# Tuning a minibinder against a HEPN domain protein

The target is a HEPN domain protein from the TACK group, possibly one domain of a longer chain: MMEVKALLKEASDLKTRGSYAESFAILRRVLQLSFKLILSRLGIDAPYDSTLSLYHLIPIGLRPPIGERELEDFESKYMLSLSSGPLDPRSLEAGFEIAERVIHWAESIIKNKMESLEPQGFGGL

The starting binder has 63 residues: PSAIEIEKAARRKLLRKYIKIATPLIKYYAKKKKAGEFSETDKDIFQFLLELNAYNKMKLAEV

A model of the two together, with the target as the first chain:
Amino acid sequence: MMEVKALLKEASDLKTRGSYAESFAILRRVLQLSFKLILSRLGIDAPYDSTLSLYHLIPIGLRPPIGERELEDFESKYMLSLSSGPLDPRSLEAGFEIAERVIHWAESIIKNKMESLEPQGFGGL
Amino acid sequence: PSAIEIEKAARRKLLRKYIKIATPLIKYYAKKKKAGEFSETDKDIFQFLLELNAYNKMKLAEV
């Protein structure tokens, strides 16, 4: 999780400097690494870099609070940033909102998995 | 046509649009790779475009 949070900070710094396409690229990497982290914790070693492929490997009951179509829109907006003029800042802001939900989701799964392995009463202090 | 059929038609149209946009980008990065001017960033973008386009083609075949 520390590497993923550092990337989010880097993306935020890039946005502040007006480097919107580079910021968006870092947000995509945040999603990629978060998905791989959770899959690894489930014992799934995914050889893919595609966020859409990784998303589909996550069991339906454990998926992040983002829809498949929302993720498709994210990926498509990144593609558009490569092919057209200035990126719409609202698309980048939506990308940050998605990335933050994914980070929170990954942290919650890690916390809940640890809590479900503990004795009732959280270790008794 | 039903609401489901309308949504499927809109999705097919959107997928075809994105495939059409991705095609010249893929060709551009393929040429750049052959020319030997292929940064780490270029490599990441090329891989992304190939994966997204394969995904969109797969989904188009399903709809």
């Amino acid at each position: 999780m520390m590497e993923v949070k550092a990337l989010l900070k880097e993306a935020s710094d890039l946005k502040t400097r007006g480097s919107y396409a580079e910021s968006f690229a870092i947000l995509r990497r945040v999603l990629q690494l978060s998905f791989k982290l959770i899959l690894s914790r489930l014992g799934i070693d995914a050889p893919y870099d595609s966020t859409l492929s990784l998303y589909h490997l996550i069991p339906i009951g454990l998926r992040p609070p983002i829809g498949e179509r929302e993720l498709e829109d994210f990926e498509s907006k990144y593609m558009l940033s490569l092919s057209s003029g200035p990126l719409d800042p609202r698309s980048l802001e939506a990308g940050f909102e998605i990335a933050e939900r994914v980070i929170h989701w990954a942290e919650s799964i890690i916390k809940n998995k640890m809590e479900s392995l503990e004795p009732q009463g959280f270790g008794g202090l | 046509p039903s609401a489901i059929e309308i949504e499927k038609a809109a999705r097919r149209k959107l997928l075809r649009k994105y495939i059409k946009i991705a095609t010249p980008l893929i060709k551009y990065y393929a040429k750049k790779k052959k020319a030997g001017e292929f940064s780490e960033t270029d490599k990441d973008i090329f891989q992304f475009l190939l994966e997204l386009n394969a995904y969109n083609k797969m989904k188009l075949a399903e709809v």

The site is mostly helical. The target's Y78, M79, L80 and L82 form a hydrophobic patch, with R28 and S83 nearby. Beyond E75 and S76 lies a charged stretch of E68, R69, E72 and D73. Two binder helices face this surface.

Effects on binding are inferred from computed structures of the complex and were not measured. Each variant is compared with the baseline, the best design up to that point. All mutations are in the binder.

## E7->A

Binder E7, on the first helix, only grazes target R69. What does trimming it to alanine do? The mutation is computed to be roughly neutral, and the baseline stands. A7 makes no lasting contact, suggesting that the glutamate contributes little.

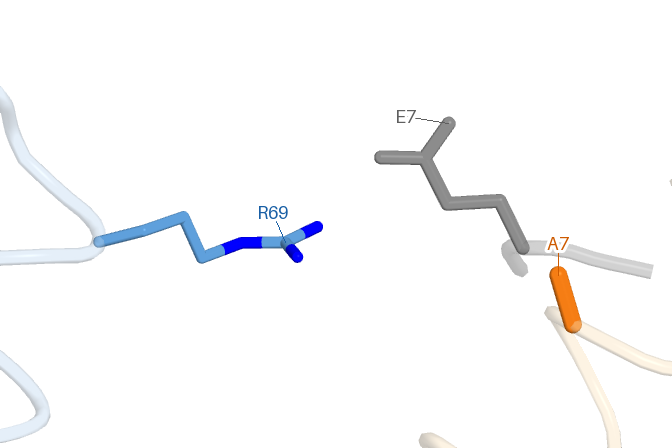
E7->A near target R69, with the old side chain gray, the new one orange and target residues blue. These views use one predicted model apiece and draw its polar contacts as dashes; the text counts only contacts that most of the models share.

## E51->R and L52->A

On the binder's second helix, E51 rests against target S50 and hydrogen-bonds to its backbone, while binder L52 packs against target E75 and M79. How does the design fare with a reversed charge and a smaller side chain? The pair is computed to be strongly unfavorable, with no reliable binding pose. Lost packing or a lost hydrogen bond could each be responsible.

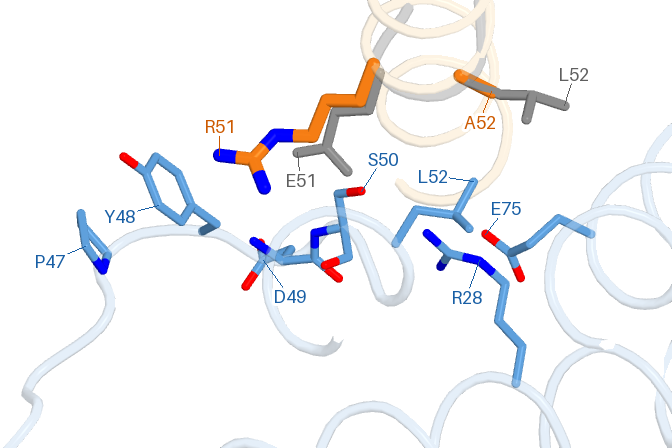
E51->R and L52->A overlaid on the baseline pose, near target R28, S50 and E75.

## L25->F and Y55->I

Binder L25 touches target S83. Binder Y55 lies against target L52 and E72 and hydrogen-bonds to E68 and E72. What happens when one position gains a ring and the other loses one? The result is computed to be very unfavorable, and the binder cannot be placed with confidence. Isoleucine cannot make tyrosine's hydrogen bonds, but this variant does not separate the two mutations.

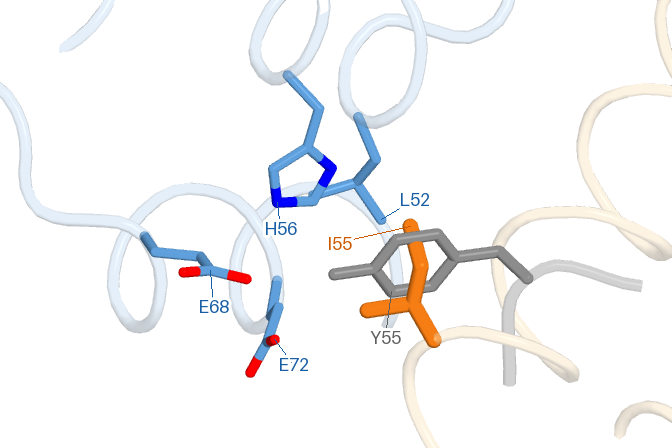
Y55->I among target L52, H56, E68 and E72.

## E7->M and R11->H

Binder E7 brushes target R69. Binder R11 packs against that same arginine, despite their like charges, and forms a salt bridge with target E72. How do methionine and histidine compare? Together they are computed to be unfavorable. M7 finds no steady partner. H11 still touches R69 but offers E72 only a hydrogen bond, and binder Y55 loses its own bond to E72. Weaker pairing with this carboxylate is a likely cause.

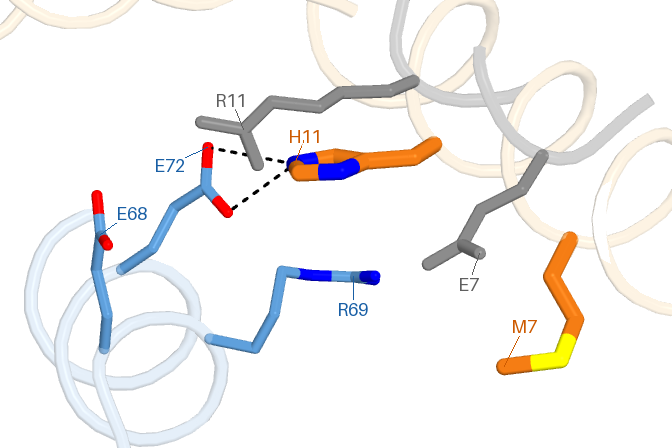
R11->H and E7->M beside target E68, R69 and E72.

## L25->F

Binder L25 meets target S83 at the edge of the hydrophobic patch. What does phenylalanine do here on its own? It is computed to be strongly unfavorable, leaving no trustworthy pose. The rigid ring may be too bulky for this spot. It could also account for the earlier double mutant's result, so the effect of Y55->I remains unknown.

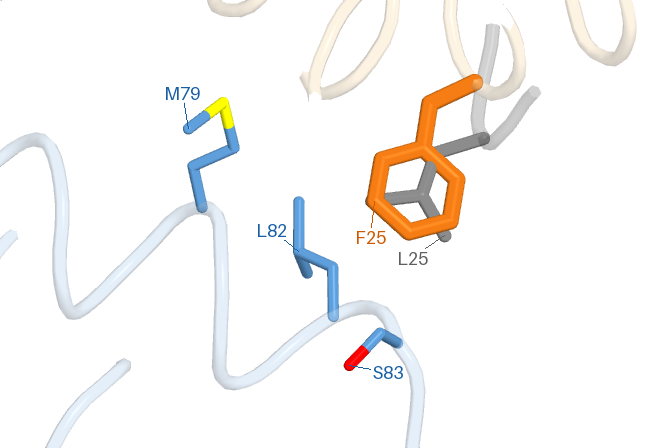
L25->F near target M79, L82 and S83.

## F48->Y

Binder F48 nestles among target R28, E75, Y78, M79 and L82. What difference does one hydroxyl make? Tyrosine is computed to be unfavorable. It keeps most of the packing and hydrogen-bonds to the target backbone at E75 and M79, while binder E51 gains a bond to the backbone of target D49. Those additions may not repay the cost of taking a polar group out of water.

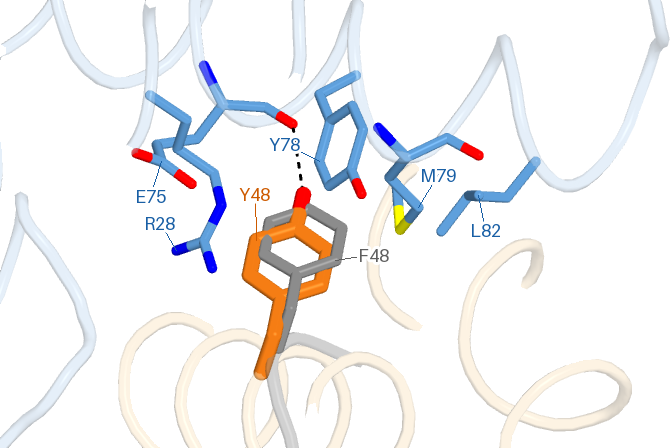
F48->Y among target R28, E75, Y78, M79 and L82.

## F48->E

The ring of binder F48 touches both the hydrophobic patch and the target's positive R28. How does a negative side chain fare there? Glutamate is computed to be highly unfavorable, and no convincing pose emerges. Any attraction to R28 is probably outweighed by losing the ring and putting a charge near nonpolar groups and target E75.

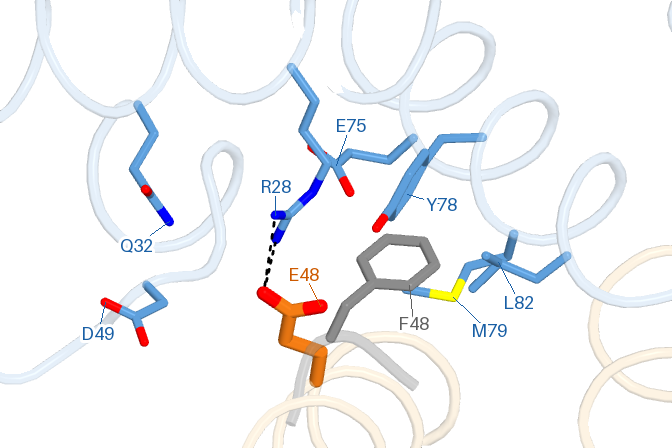
F48->E with target R28, E75, Y78, M79 and L82.

## Y18->I, F48->E and K59->T

Binder Y18 packs against target S76 and M79, binder F48 sits on the hydrophobic patch, and binder K59 pairs with target E68. What comes of changing all three? The combination is computed to be strongly unfavorable, again without a dependable pose. F48->E does this alone, so little can be learned about its companions.

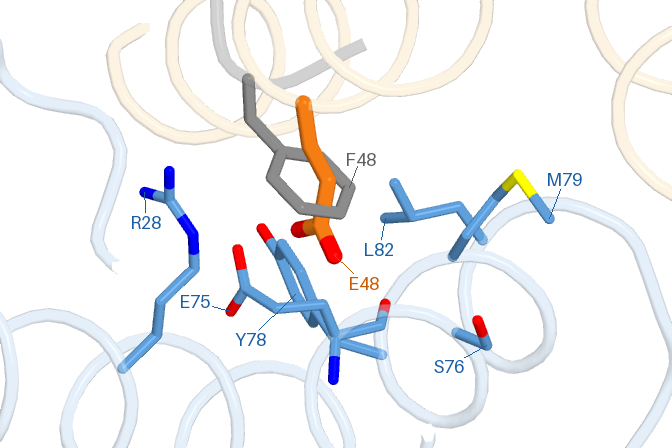
F48->E overlaid on the baseline pose, near target R28, E75, Y78 and M79.

## L52->F and N53->L

Binder L52 contacts target E75 and M79, whereas binder N53 has no steady partner on the target. What do two more hydrophobic residues bring? They are computed to be strongly favorable, and this variant becomes the baseline.

F52 packs against target S76 and M79, while L53 makes no lasting contact. Elsewhere, binder A22 now meets target M79, and binder Q47 touches target D49 and hydrogen-bonds to the backbone of P47. The ring may cover the surface beside M79 more fully, and leucine may steady the binder's helix, but neither is tested alone.

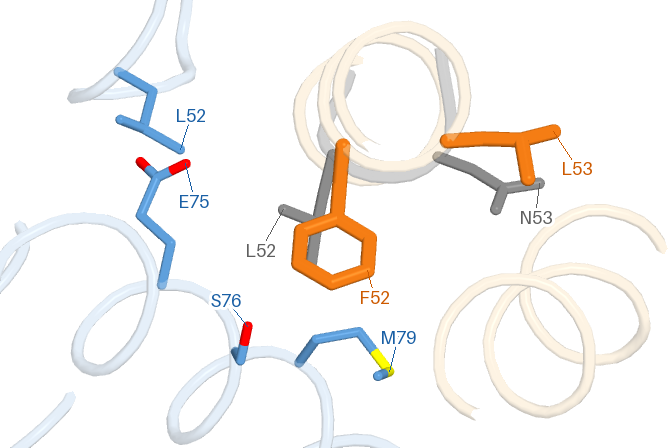
L52->F and N53->L facing target L52, E75, S76 and M79.

## I21->W and Y55->K

Binder I21 lies against target M79 and L80, and binder Y55 reaches target L52, E68 and E72. How does the interface respond to a large ring at the first position and a positive charge at the second? The pair is computed to be very unfavorable, with the binder's placement uncertain. Tryptophan may crowd the patch, or lysine may fail to replace tyrosine's packing.

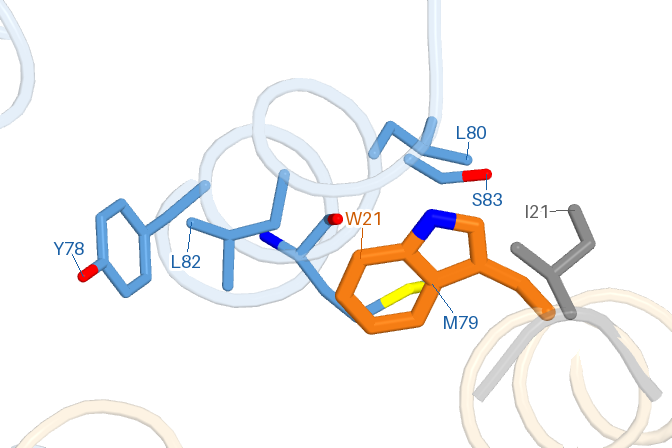
I21->W overlaid on the baseline pose, near target M79, L80 and L82.

## E7->A

Binder E7 still only skims target R69. What does alanine do in the current baseline? Its effect is again computed to be negligible, so it is not kept. A7 has no steady contact, consistent with a position peripheral to the interface.

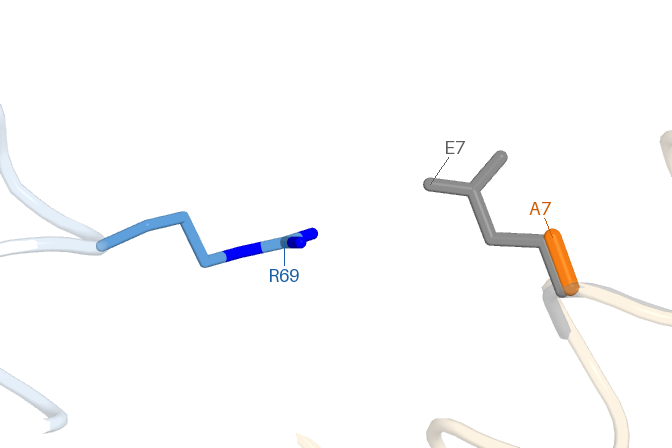
E7->A beside target R69.

## R11->K

Binder R11 packs on target R69 and forms a salt bridge with E72. How does another positive side chain compare? Lysine is computed to be strongly unfavorable. K11 holds no steady contact, and binder Q47 loses its bond to target P47, although binder F52 gains contact with target E75. Charge alone seems insufficient: arginine's reach and flat guanidinium group probably let it pair with E72 while lying against R69.

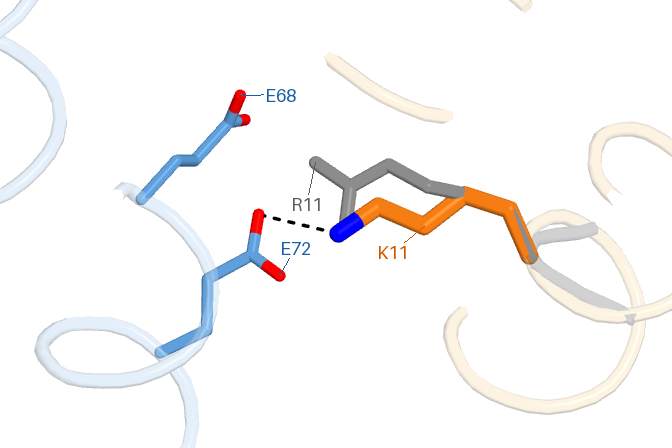
R11->K near target E68 and E72, with the old binder overlaid on the new pose.

## F48->S

In this baseline, binder F48 touches target S50, E75, Y78, M79 and L82. What happens with a small polar residue? Serine is computed to be highly unfavorable. It makes only a hydrogen bond to target R28. Packing shifts around target M79, which loses binder Y18 and A22 and gains binder L25 and L49. One polar contact apparently cannot replace the ring's broad nonpolar surface.

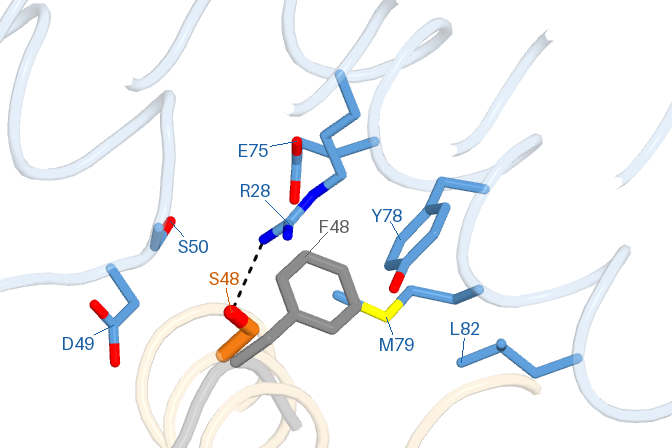
F48->S among target R28, S50, E75, Y78, M79 and L82.

## A22->G

Binder A22 rests its methyl group against target M79. What does removing that group do? Glycine is computed to be favorable and joins the baseline.

G22 scarcely touches M79. Binder L49 now packs on that methionine, binder F52 reaches target L52, and binder Y18 meets target E72. Binder Y18, L25 and Q47 lose contacts with target L80, S83 and P47, respectively. Glycine usually destabilizes helices, but here the extra room may let the binder settle around M79. The mixed contact changes leave that explanation tentative.

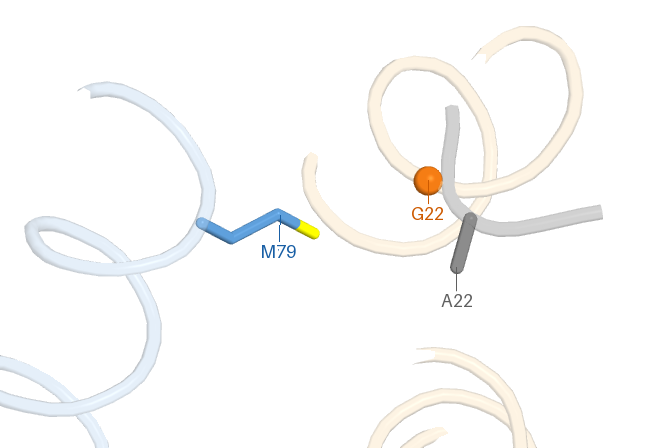
A22->G next to target M79.

## K59->A

Binder K59 forms a salt bridge with target E68. How much does it matter? Alanine is computed to be about neutral, and lysine stays. The bridge disappears, while binder L25 regains target S83 and binder E51 regains its contacts with target S50. These may compensate, or a bridge at the interface's edge may simply be worth little.

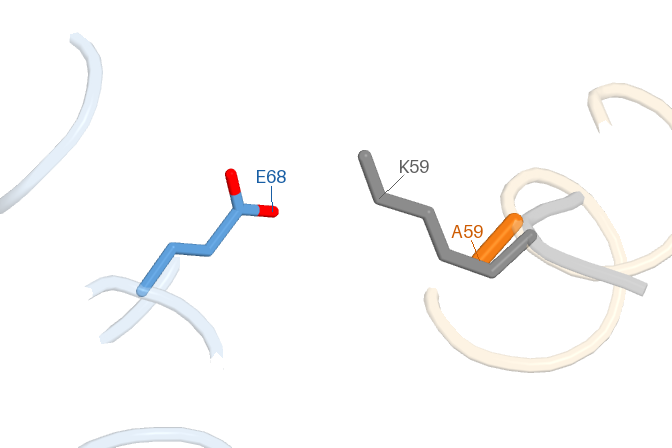
K59->A near target E68.

## L25->V

Binder L25 now packs against target L82. What follows from shortening it to valine? The mutation is computed to be unfavorable. V25 only brushes target M79, L82 and S83, and binder Y18 loses contact with M79. Taken with the phenylalanine result, this suggests that leucine is long enough to reach the patch without crowding it.

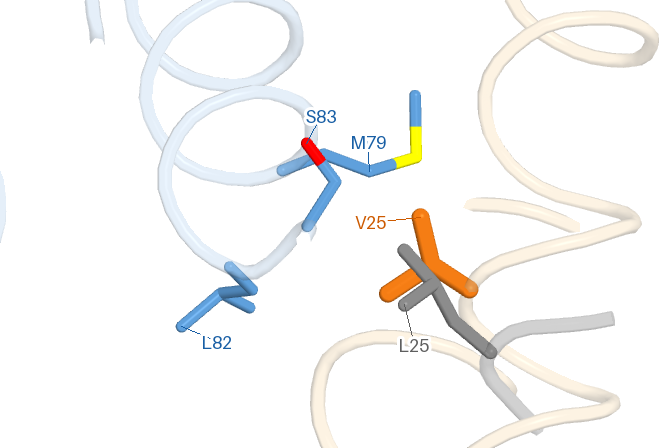
L25->V facing target M79, L82 and S83.

## I21->N, I45->Q and F48->Y

Binder I21 contacts target M79 and L80, binder I45 contacts target L82, and binder F48 spans R28, E75, Y78, M79 and L82 on the target. How do three more polar side chains fare? They are computed to be strongly unfavorable, yielding no credible pose. F48->Y alone was milder in an earlier baseline, so the two amides probably add to the cost by stripping away hydrophobic packing.

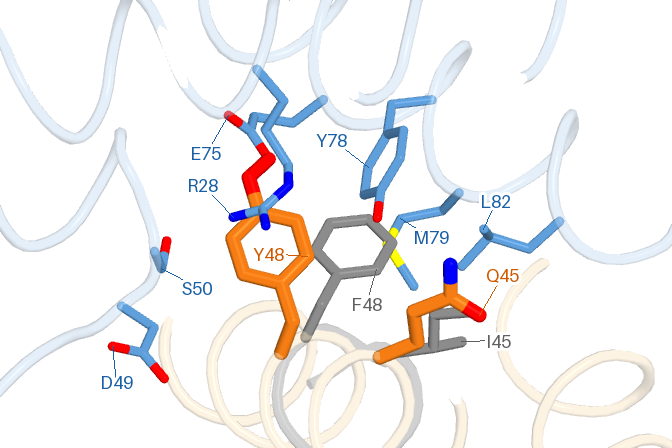
F48->Y and I45->Q near target R28, Y78, M79 and L82.

## Y18->R, Y28->K and N56->L

Binder Y18 lies against target E72, S76 and M79, while binder Y28 and N56 have no steady target contacts. What do two positive charges and a leucine do? The trio is computed to be favorable and becomes the baseline.

R18 forms salt bridges with target E72 and D73, packs against D73 and S76, and hydrogen-bonds to S76. L56 packs against target E72, and K28 stays out of contact. Arginine's match to the acidic stretch is a plausible source of the gain, though no variant isolates it.

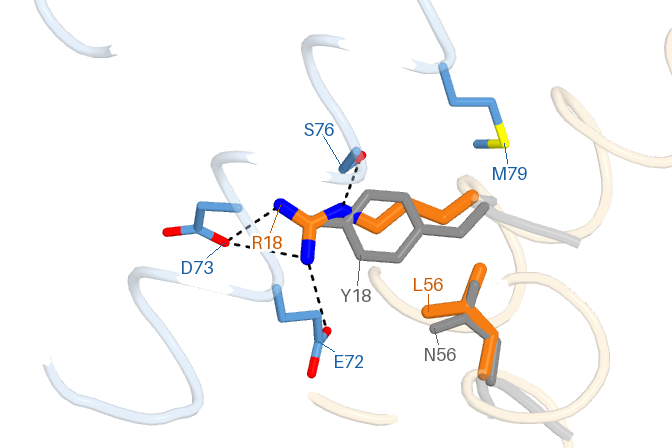
Y18->R and N56->L with target E72, D73, S76 and M79.

## R11->E, L15->E and L53->W

Binder R11 pairs with target E72 but sits close to the like-charged R69. Binder L15 grazes target E72, and binder L53 grazes target M79. What comes of two glutamates and a tryptophan? This set is computed to be unfavorable.

E11 forms a salt bridge with target R69, while E15 and W53 make no steady contact. Binder K59 picks up target E72, but binder R18 loses its bridge to it, and binder L49 leaves target M79. Adding negative charge near an acidic surface may cost more than the new bridges return, though tryptophan could also contribute.

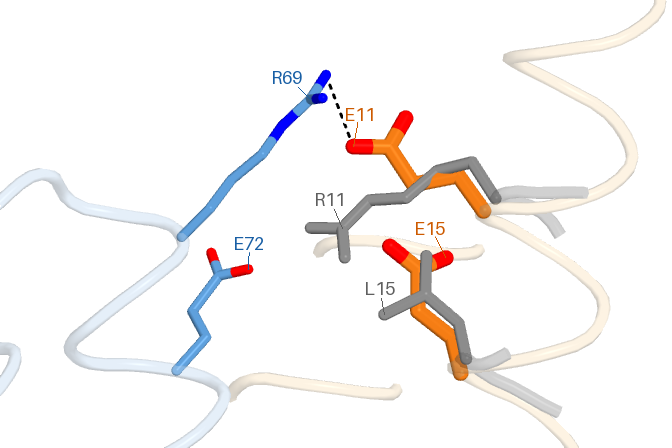
R11->E and L15->E beside target R69 and E72.

## The resulting design

The best design overall carries Y18->R, A22->G, Y28->K, L52->F, N53->L and N56->L: PSAIEIEKAARRKLLRKRIKIGTPLIKKYAKKKKAGEFSETDKDIFQFLLEFLAYLKMKLAEV

Its interface is predicted with confidence and is computed to be far more favorable than the starting one.

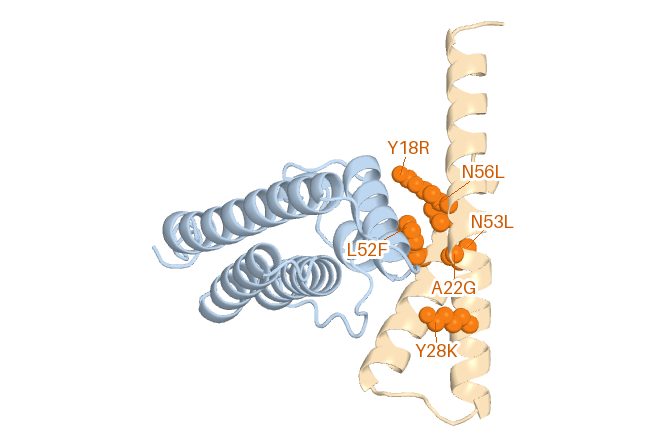
The whole final complex, with the target pale blue, the binder pale orange and side chains that differ from the start as orange spheres.

## What this target wants from a binder

The predictions favor a closely fitted nonpolar surface around target M79 and L82. Binder F48 anchors it, supported by I21, L25, I45, L49 and F52. Phenylalanine is preferred at 48, leucine at 25 and glycine at 22. The evidence for phenylalanine at 52 comes jointly with leucine at 53.

At the charged end, the predictions favor arginine at binder position 11 to engage target E72. Arginine at 18 and leucine at 56 also suit this region, though they were introduced together with K28. Binder Y55 combines packing with a hydrogen bond to target E68, but its importance is never isolated. Binder positions 7 and 59 each tolerate alanine.

The computed results argue against polar groups on the hydrophobic patch, a bulkier or shorter residue at 25, and treating lysine as interchangeable with arginine at 11. A new hydrogen bond or salt bridge does not by itself improve predicted binding, so weigh it against the packing and pairing it displaces.